The binder covers a patch of an RNase III domain-containing protein where two helical stretches run into loops, mixing hydrophobic side chains, charged groups and exposed backbone. The binder is a 125-residue nanobody, numbered sequentially rather than by an antibody scheme. All structures and binding effects here are computed, not measured.

Target: MSLEKFGDSFINFVYSLAKSQILGEYDGVKVPNSCLAEALTLSKIESPRRSDKHKKGDFVEKIVAKSWIDGKITEEECVDIIKSAIMKYDLKERNEERKAIIEGFKDLLNEIKKRC

Starting binder: EVQLVESGGRLVRTGGSLRLSCAASGYTSSDSTVGWFRQAPGKEREVVAAIILSNDFTWYADSVKGRFTISRDNAKNTVYLQMNSLKPEDTAVYYCARSRKNISGLVNEKKYDYWGQGTQVTVSS

Computed backbone of the complex, before any changes:
Amino acid sequence: MSLEKFGDSFINFVYSLAKSQILGEYDGVKVPNSCLAEALTLSKIESPRRSDKHKKGDFVEKIVAKSWIDGKITEEECVDIIKSAIMKYDLKERNEERKAIIEGFKDLLNEIKKRC
Amino acid sequence: EVQLVESGGRLVRTGGSLRLSCAASGYTSSDSTVGWFRQAPGKEREVVAAIILSNDFTWYADSVKGRFTISRDNAKNTVYLQMNSLKPEDTAVYYCARSRKNISGLVNEKKYDYWGQGTQVTVSS
């Protein structure tokens, strides 16, 4: 079973819903794996040793999925954490949205660590 | 045409509390974002809190998180800023600002279409 594939779908849903609720427009967004990798590096979670960005992004997908499956965090809580981090950024500008994604998932990862 | 009027600013002591009001007149849409900004003497104006009127989602700058609460009364078309545990560094002119549609990029003043005149808050020791 691919926990990473579920985590990818979950992350894309959480981010897309957060962005849509801020803008009052509904759209789907694929969160770049590289943004997840960068979020992990900036977070308080220790990343796998000598991992590349693909492996770091996949690790984030697994962490978020596992935390949700185990009941440590709800999807609503994930959406709210992401909204709080990204609302200050102009989500219609590519470089701003990249920063927003990285900060949002950094904050989510930090909250997940706190709950472990 | 929308007009915003802030009220409630006054002198209070450190540790005190104060509630600001932002009353909107004219036709308004619930697909709006309202932000509270402040400008201290010699400093740039900064956003401290915001609310998305359609779903009541709130945002706070780190400097005020846990001390300030933004809320609204839909029947009165009014947005409030409850300020608790006030510090001298909270001294500023406070402005409300409202967009015609929901926005992101809360720090960008150009995103807001309507601005109030400001209300002075002074926090003394």

At the start, the binder's CDR2 lies against target Q21, I22, K83, S84, M87 and K88, while CDR3 follows target residues M87 to L91 and touches target L23. Each mutant is made from, and compared with, the best design so far, called the working design.

Q: Only mutants with better predicted binding are worth keeping. Does N102→S with V107→Y qualify?

A: It doesn't; predicted binding is about flat. In CDR3, serine rests against target L23 as asparagine did, and tyrosine leans on target K88, which valine only grazed. The added contact brings no clear net benefit, so the starting binder remains the working design.

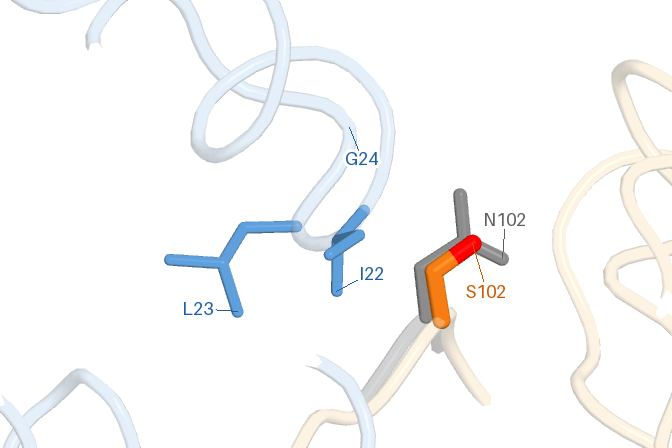
N102→S near target I22, L23 and G24, with the old side chain gray, the new one orange and target residues blue. Here and below, any dashes link polar atoms that lie close in one sampled model; only those that persist from model to model count as bonds in the text.

Q: How does W59→Q with V107→D affect recognition of the target?

A: Predicted recognition suffers badly, and both mutations are dropped. W59 in CDR2 had hydrogen-bonded to the backbone of target S84 and covered target S84, M87 and K88. The mutant cannot be placed reliably, so its contacts are unknown. Losing the broad ring may hurt, but so may the new charge at binder position 107.

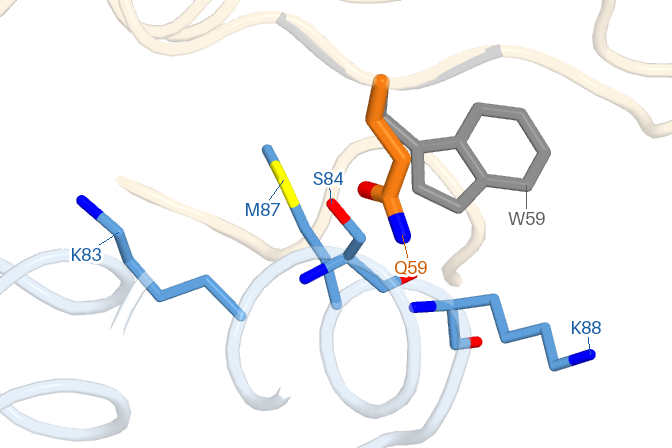
W59→Q, laid onto the earlier design's pose, beside target S84, M87 and K88.

Q: Would N55→D make the binder better?

A: Probably, yes; predicted binding improves. This CDR2 residue trades a hydrogen bond to the backbone of target Q21 for a salt bridge with target K83. Aspartate is nearly the same shape as asparagine, so charge pairing is the likely reason. Binder L106 also gains a backbone hydrogen bond with target M87. D55 joins the working design.

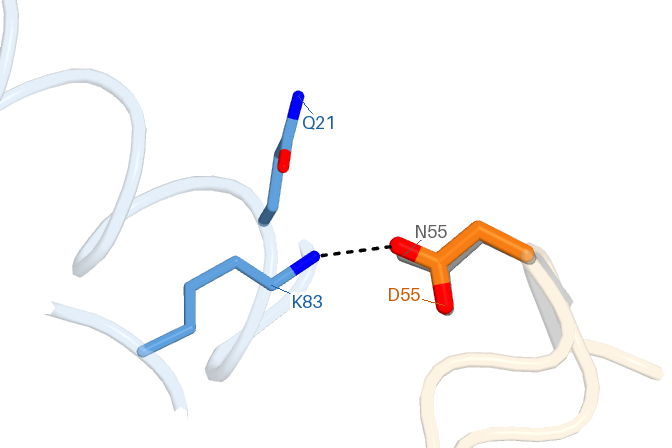
N55→D with target Q21 and K83.

Q: True or false: F57→Y with L106→G would cost the binder some predicted binding.

A: True; the predicted loss is large, and neither mutation is kept. F57 in CDR2 had lain across target D80, K83, S84 and M87, and L106 in CDR3 against target M87 and K88. No dependable pose emerges. The added hydroxyl may fit poorly, or glycine may remove useful packing and loosen the loop.

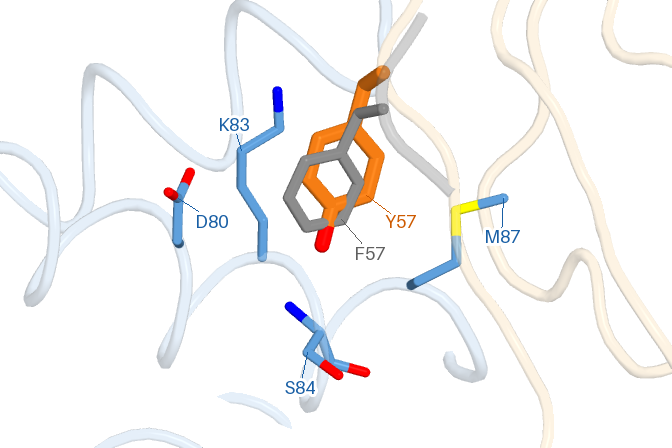
F57→Y beside target D80, K83, S84 and M87.

Q: Is predicted binding lower or higher after I52→Y with G105→N?

A: Much lower in the prediction, so the working design stands. I52 in CDR2 had touched target I22 and M87, while G105 in CDR3 made backbone hydrogen bonds with target M87 and Y89. The mutant's placement is uncertain, but either larger side chain could crowd this close approach.

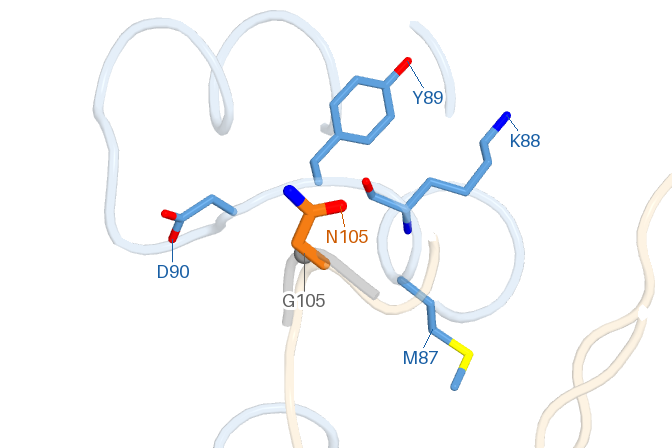
G105→N beside target M87, K88, Y89 and D90.

Q: If the bar is improved predicted binding, does S104→R with L106→Q clear it?

A: It doesn't; predicted binding falls steeply, and the pair is discarded. S104 in CDR3 had hydrogen-bonded to the backbone of target Y89 and L91, whereas arginine lies against target I22 and G24. Glutamine loses leucine's packing and its backbone bond to target M87. Binder V107 now meets target M87 and K88, while binder I52 and N102 leave target I22 and L23, suggesting that the whole interface shifts.

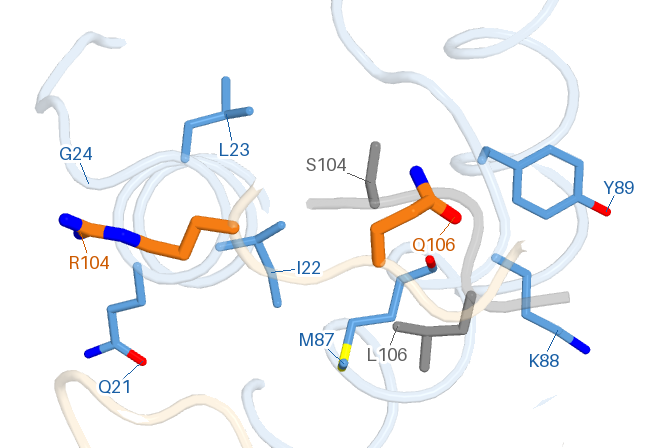
S104→R and L106→Q, with the old binder laid onto the new pose, near target I22, G24, M87 and Y89.

Q: What does I52→L with L106→I do to recognition?

A: Predicted recognition improves, and both mutations enter the working design. Binder L52 still touches target I22 and M87. Binder I106 keeps the backbone bond and packing with target M87, while contact with target K88 passes to binder V107. Different branching at the same size may refine the hydrophobic fit, though neither mutation can be credited alone.

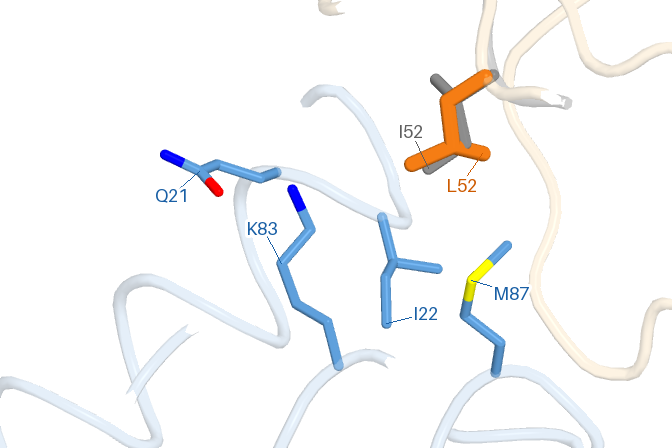
I52→L near target Q21, I22, K83 and M87.

Q: Would D55→N with K111→R be an improvement?

A: Probably not; it is predicted to be far worse and is set aside. Binder N55 loses the salt bridge and only brushes target Q21 and K83. In CDR3, R111 preserves lysine's salt bridge with target D90, and elsewhere binder W59 gains contact with target K88. Given the earlier benefit of N55→D, the lost charge probably contributes, although arginine may add a cost.

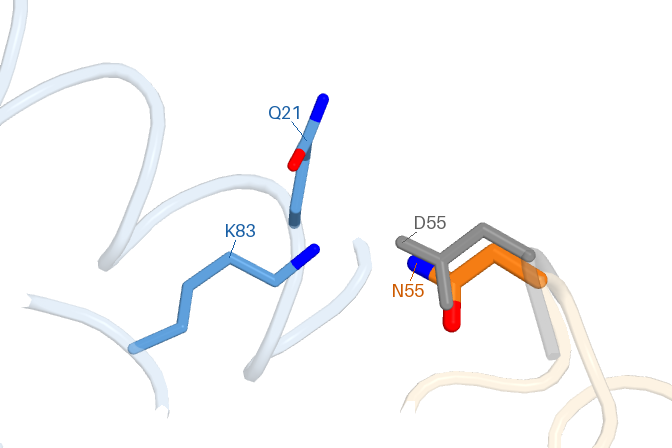
D55→N with target Q21 and K83.

Q: True or false: T33→V with T58→P would weaken predicted binding.

A: False; predicted binding rises, and both mutations are carried forward. Neither position 33 in CDR1 nor 58 in CDR2 steadily touches the target, before or after, and binder L52 even loses its packing against target I22 and M87. The contacts do not explain this gain.

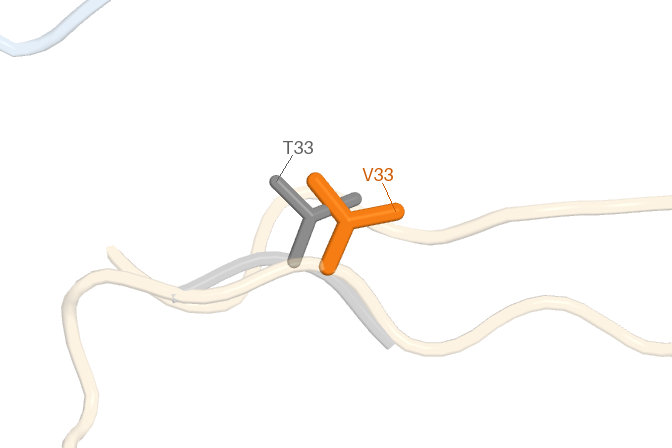
T33→V, with no target residue close enough to be drawn.

Q: Does F57→D leave predicted binding lower or higher?

A: Far lower, as modelled, so F57 stays. Aspartate makes a salt bridge with target K83, but gives up the ring's packing on target D80, S84 and M87 and brings a like charge close to D80. The new ion pair apparently cannot repay the lost coverage and the repulsion.

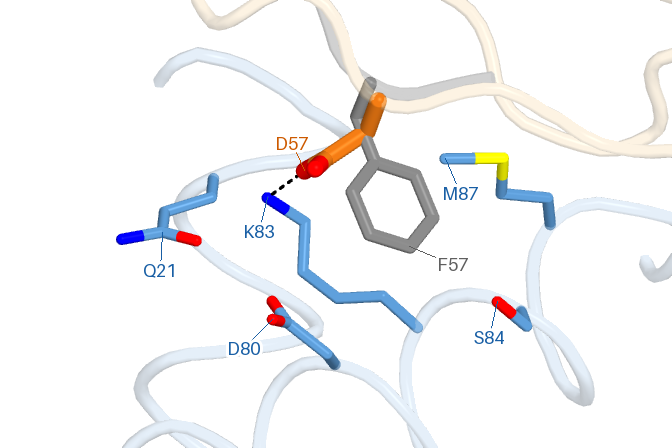
F57→D beside target D80, K83, S84 and M87.

Q: Does D55→N with I106→P qualify as a gain in predicted binding?

A: It doesn't; predicted binding drops sharply, and the working design is unchanged. No trustworthy pose is found. Asparagine removes the charge that paired with target K83. Proline restricts the backbone and lacks an amide hydrogen, which could disrupt the bond between binder position 106 and target M87.

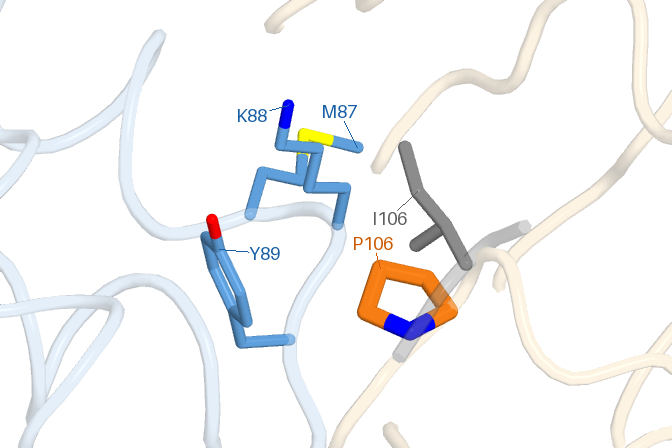
I106→P beside target M87, K88 and Y89.

Q: How well is the target recognised after D55→N with S104→E?

A: Predicted recognition is much poorer, and neither mutation is retained. The salt bridge to target K83 disappears again. Binder E104 keeps a hydrogen bond to the backbone of target L91, but loses the one to Y89 and puts negative charge near target D90. Binder N102 also leaves target L23. Both charge changes plausibly hurt.

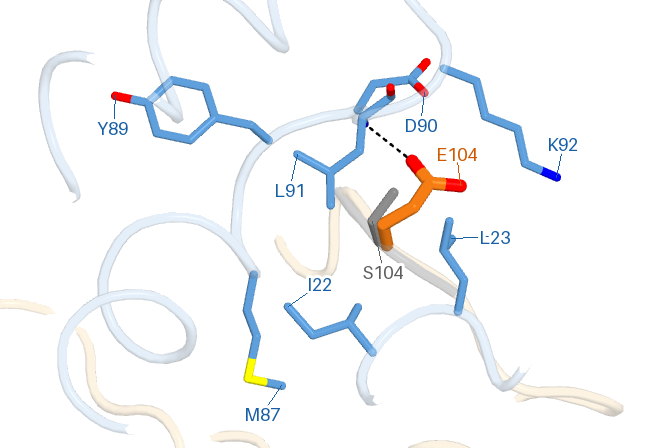
S104→E near target L23, Y89, D90 and L91.

Q: Would L52→I with F57→D give a better binder?

A: Probably not; the prediction is far worse, and both are rejected. Binder I52 restores packing against target I22 and M87. Binder D57 bridges to target K83 and touches M87, but lacks the ring's contacts with target D80 and S84. Since F57→D alone was already costly, it is the likelier cause.

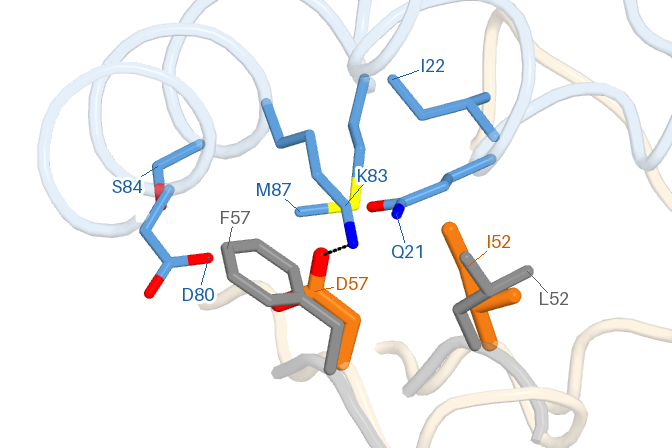
F57→D and L52→I near target I22, D80, K83, S84 and M87.

Q: True or false: I103→F with S104→L would sacrifice some predicted binding.

A: True; much predicted binding is lost, so neither is adopted. CDR3 position 103 only skims target I22 and L23 either way. Binder L104 touches target I22, L23, I86, M87 and L91, and binder L52 regains its packing, but serine's hydrogen bonds are gone. Hydrophobic contact seems a poor substitute for them, though phenylalanine's share is unknown.

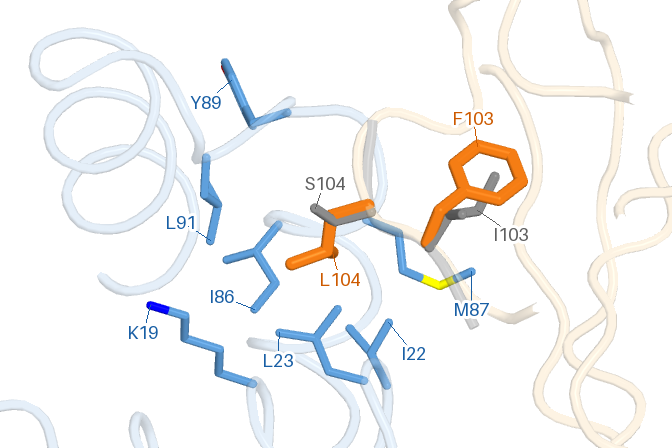
S104→L and I103→F near target I22, L23, I86, M87, Y89 and L91.

Q: After S104→N with I106→D, is predicted binding lower or higher?

A: It is computed to be far lower, and the working design holds. Binder N104 touches target L23 instead of bonding to the backbone of target Y89 and L91. Binder D106 loses its hold on target M87 and sits near the like charge of target D90, while binder G105 loses its bond to M87. Together, the mutations appear to pull CDR3 out of register.

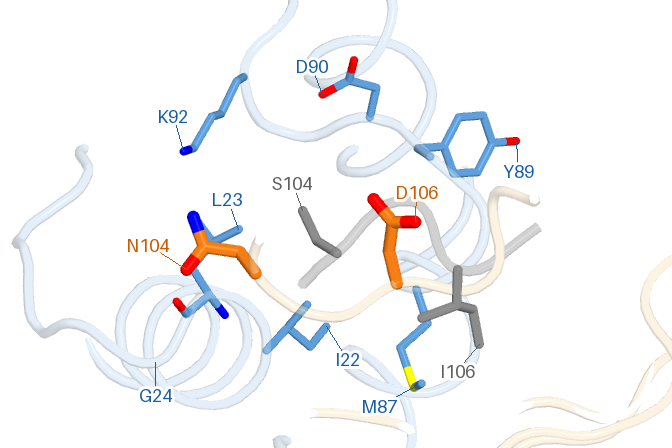
S104→N and I106→D, with the old binder laid onto the new pose, near target L23, M87, Y89 and D90.

The best design overall carries T33→V, I52→L, N55→D, T58→P and L106→I. It is predicted to bind far better than the start, with a confidently modelled interface.

Final binder: EVQLVESGGRLVRTGGSLRLSCAASGYTSSDSVVGWFRQAPGKEREVVAAILLSDDFPWYADSVKGRFTISRDNAKNTVYLQMNSLKPEDTAVYYCARSRKNISGIVNEKKYDYWGQGTQVTVSS

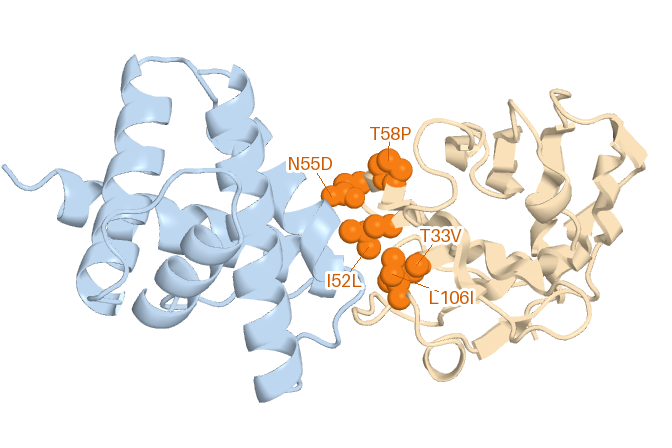
The final complex, with the target pale blue, the binder pale orange and side chains that differ from the start as orange spheres.

For this target, the predictions favor a CDR2 with an acid at 55 to meet target K83, and aromatic rings at 57 and 59 to cover the helix around target S84 and M87. In CDR3, they favor a small hydrogen-bonding serine at 104, glycine at 105 and a branched hydrophobic residue at 106, all bonding to the target's backbone, with binder K111 pairing with target D90. Binder V33 and P58 are favored together, without steady target contact.

The evidence is cleanest for binder positions 55 and 57, since the others change only in pairs. The predictions argue against neutralising 55, putting an acid at 57, enlarging 104 or 105, placing glycine, proline or a polar residue at 106, and bringing negative charge near target D80 or D90.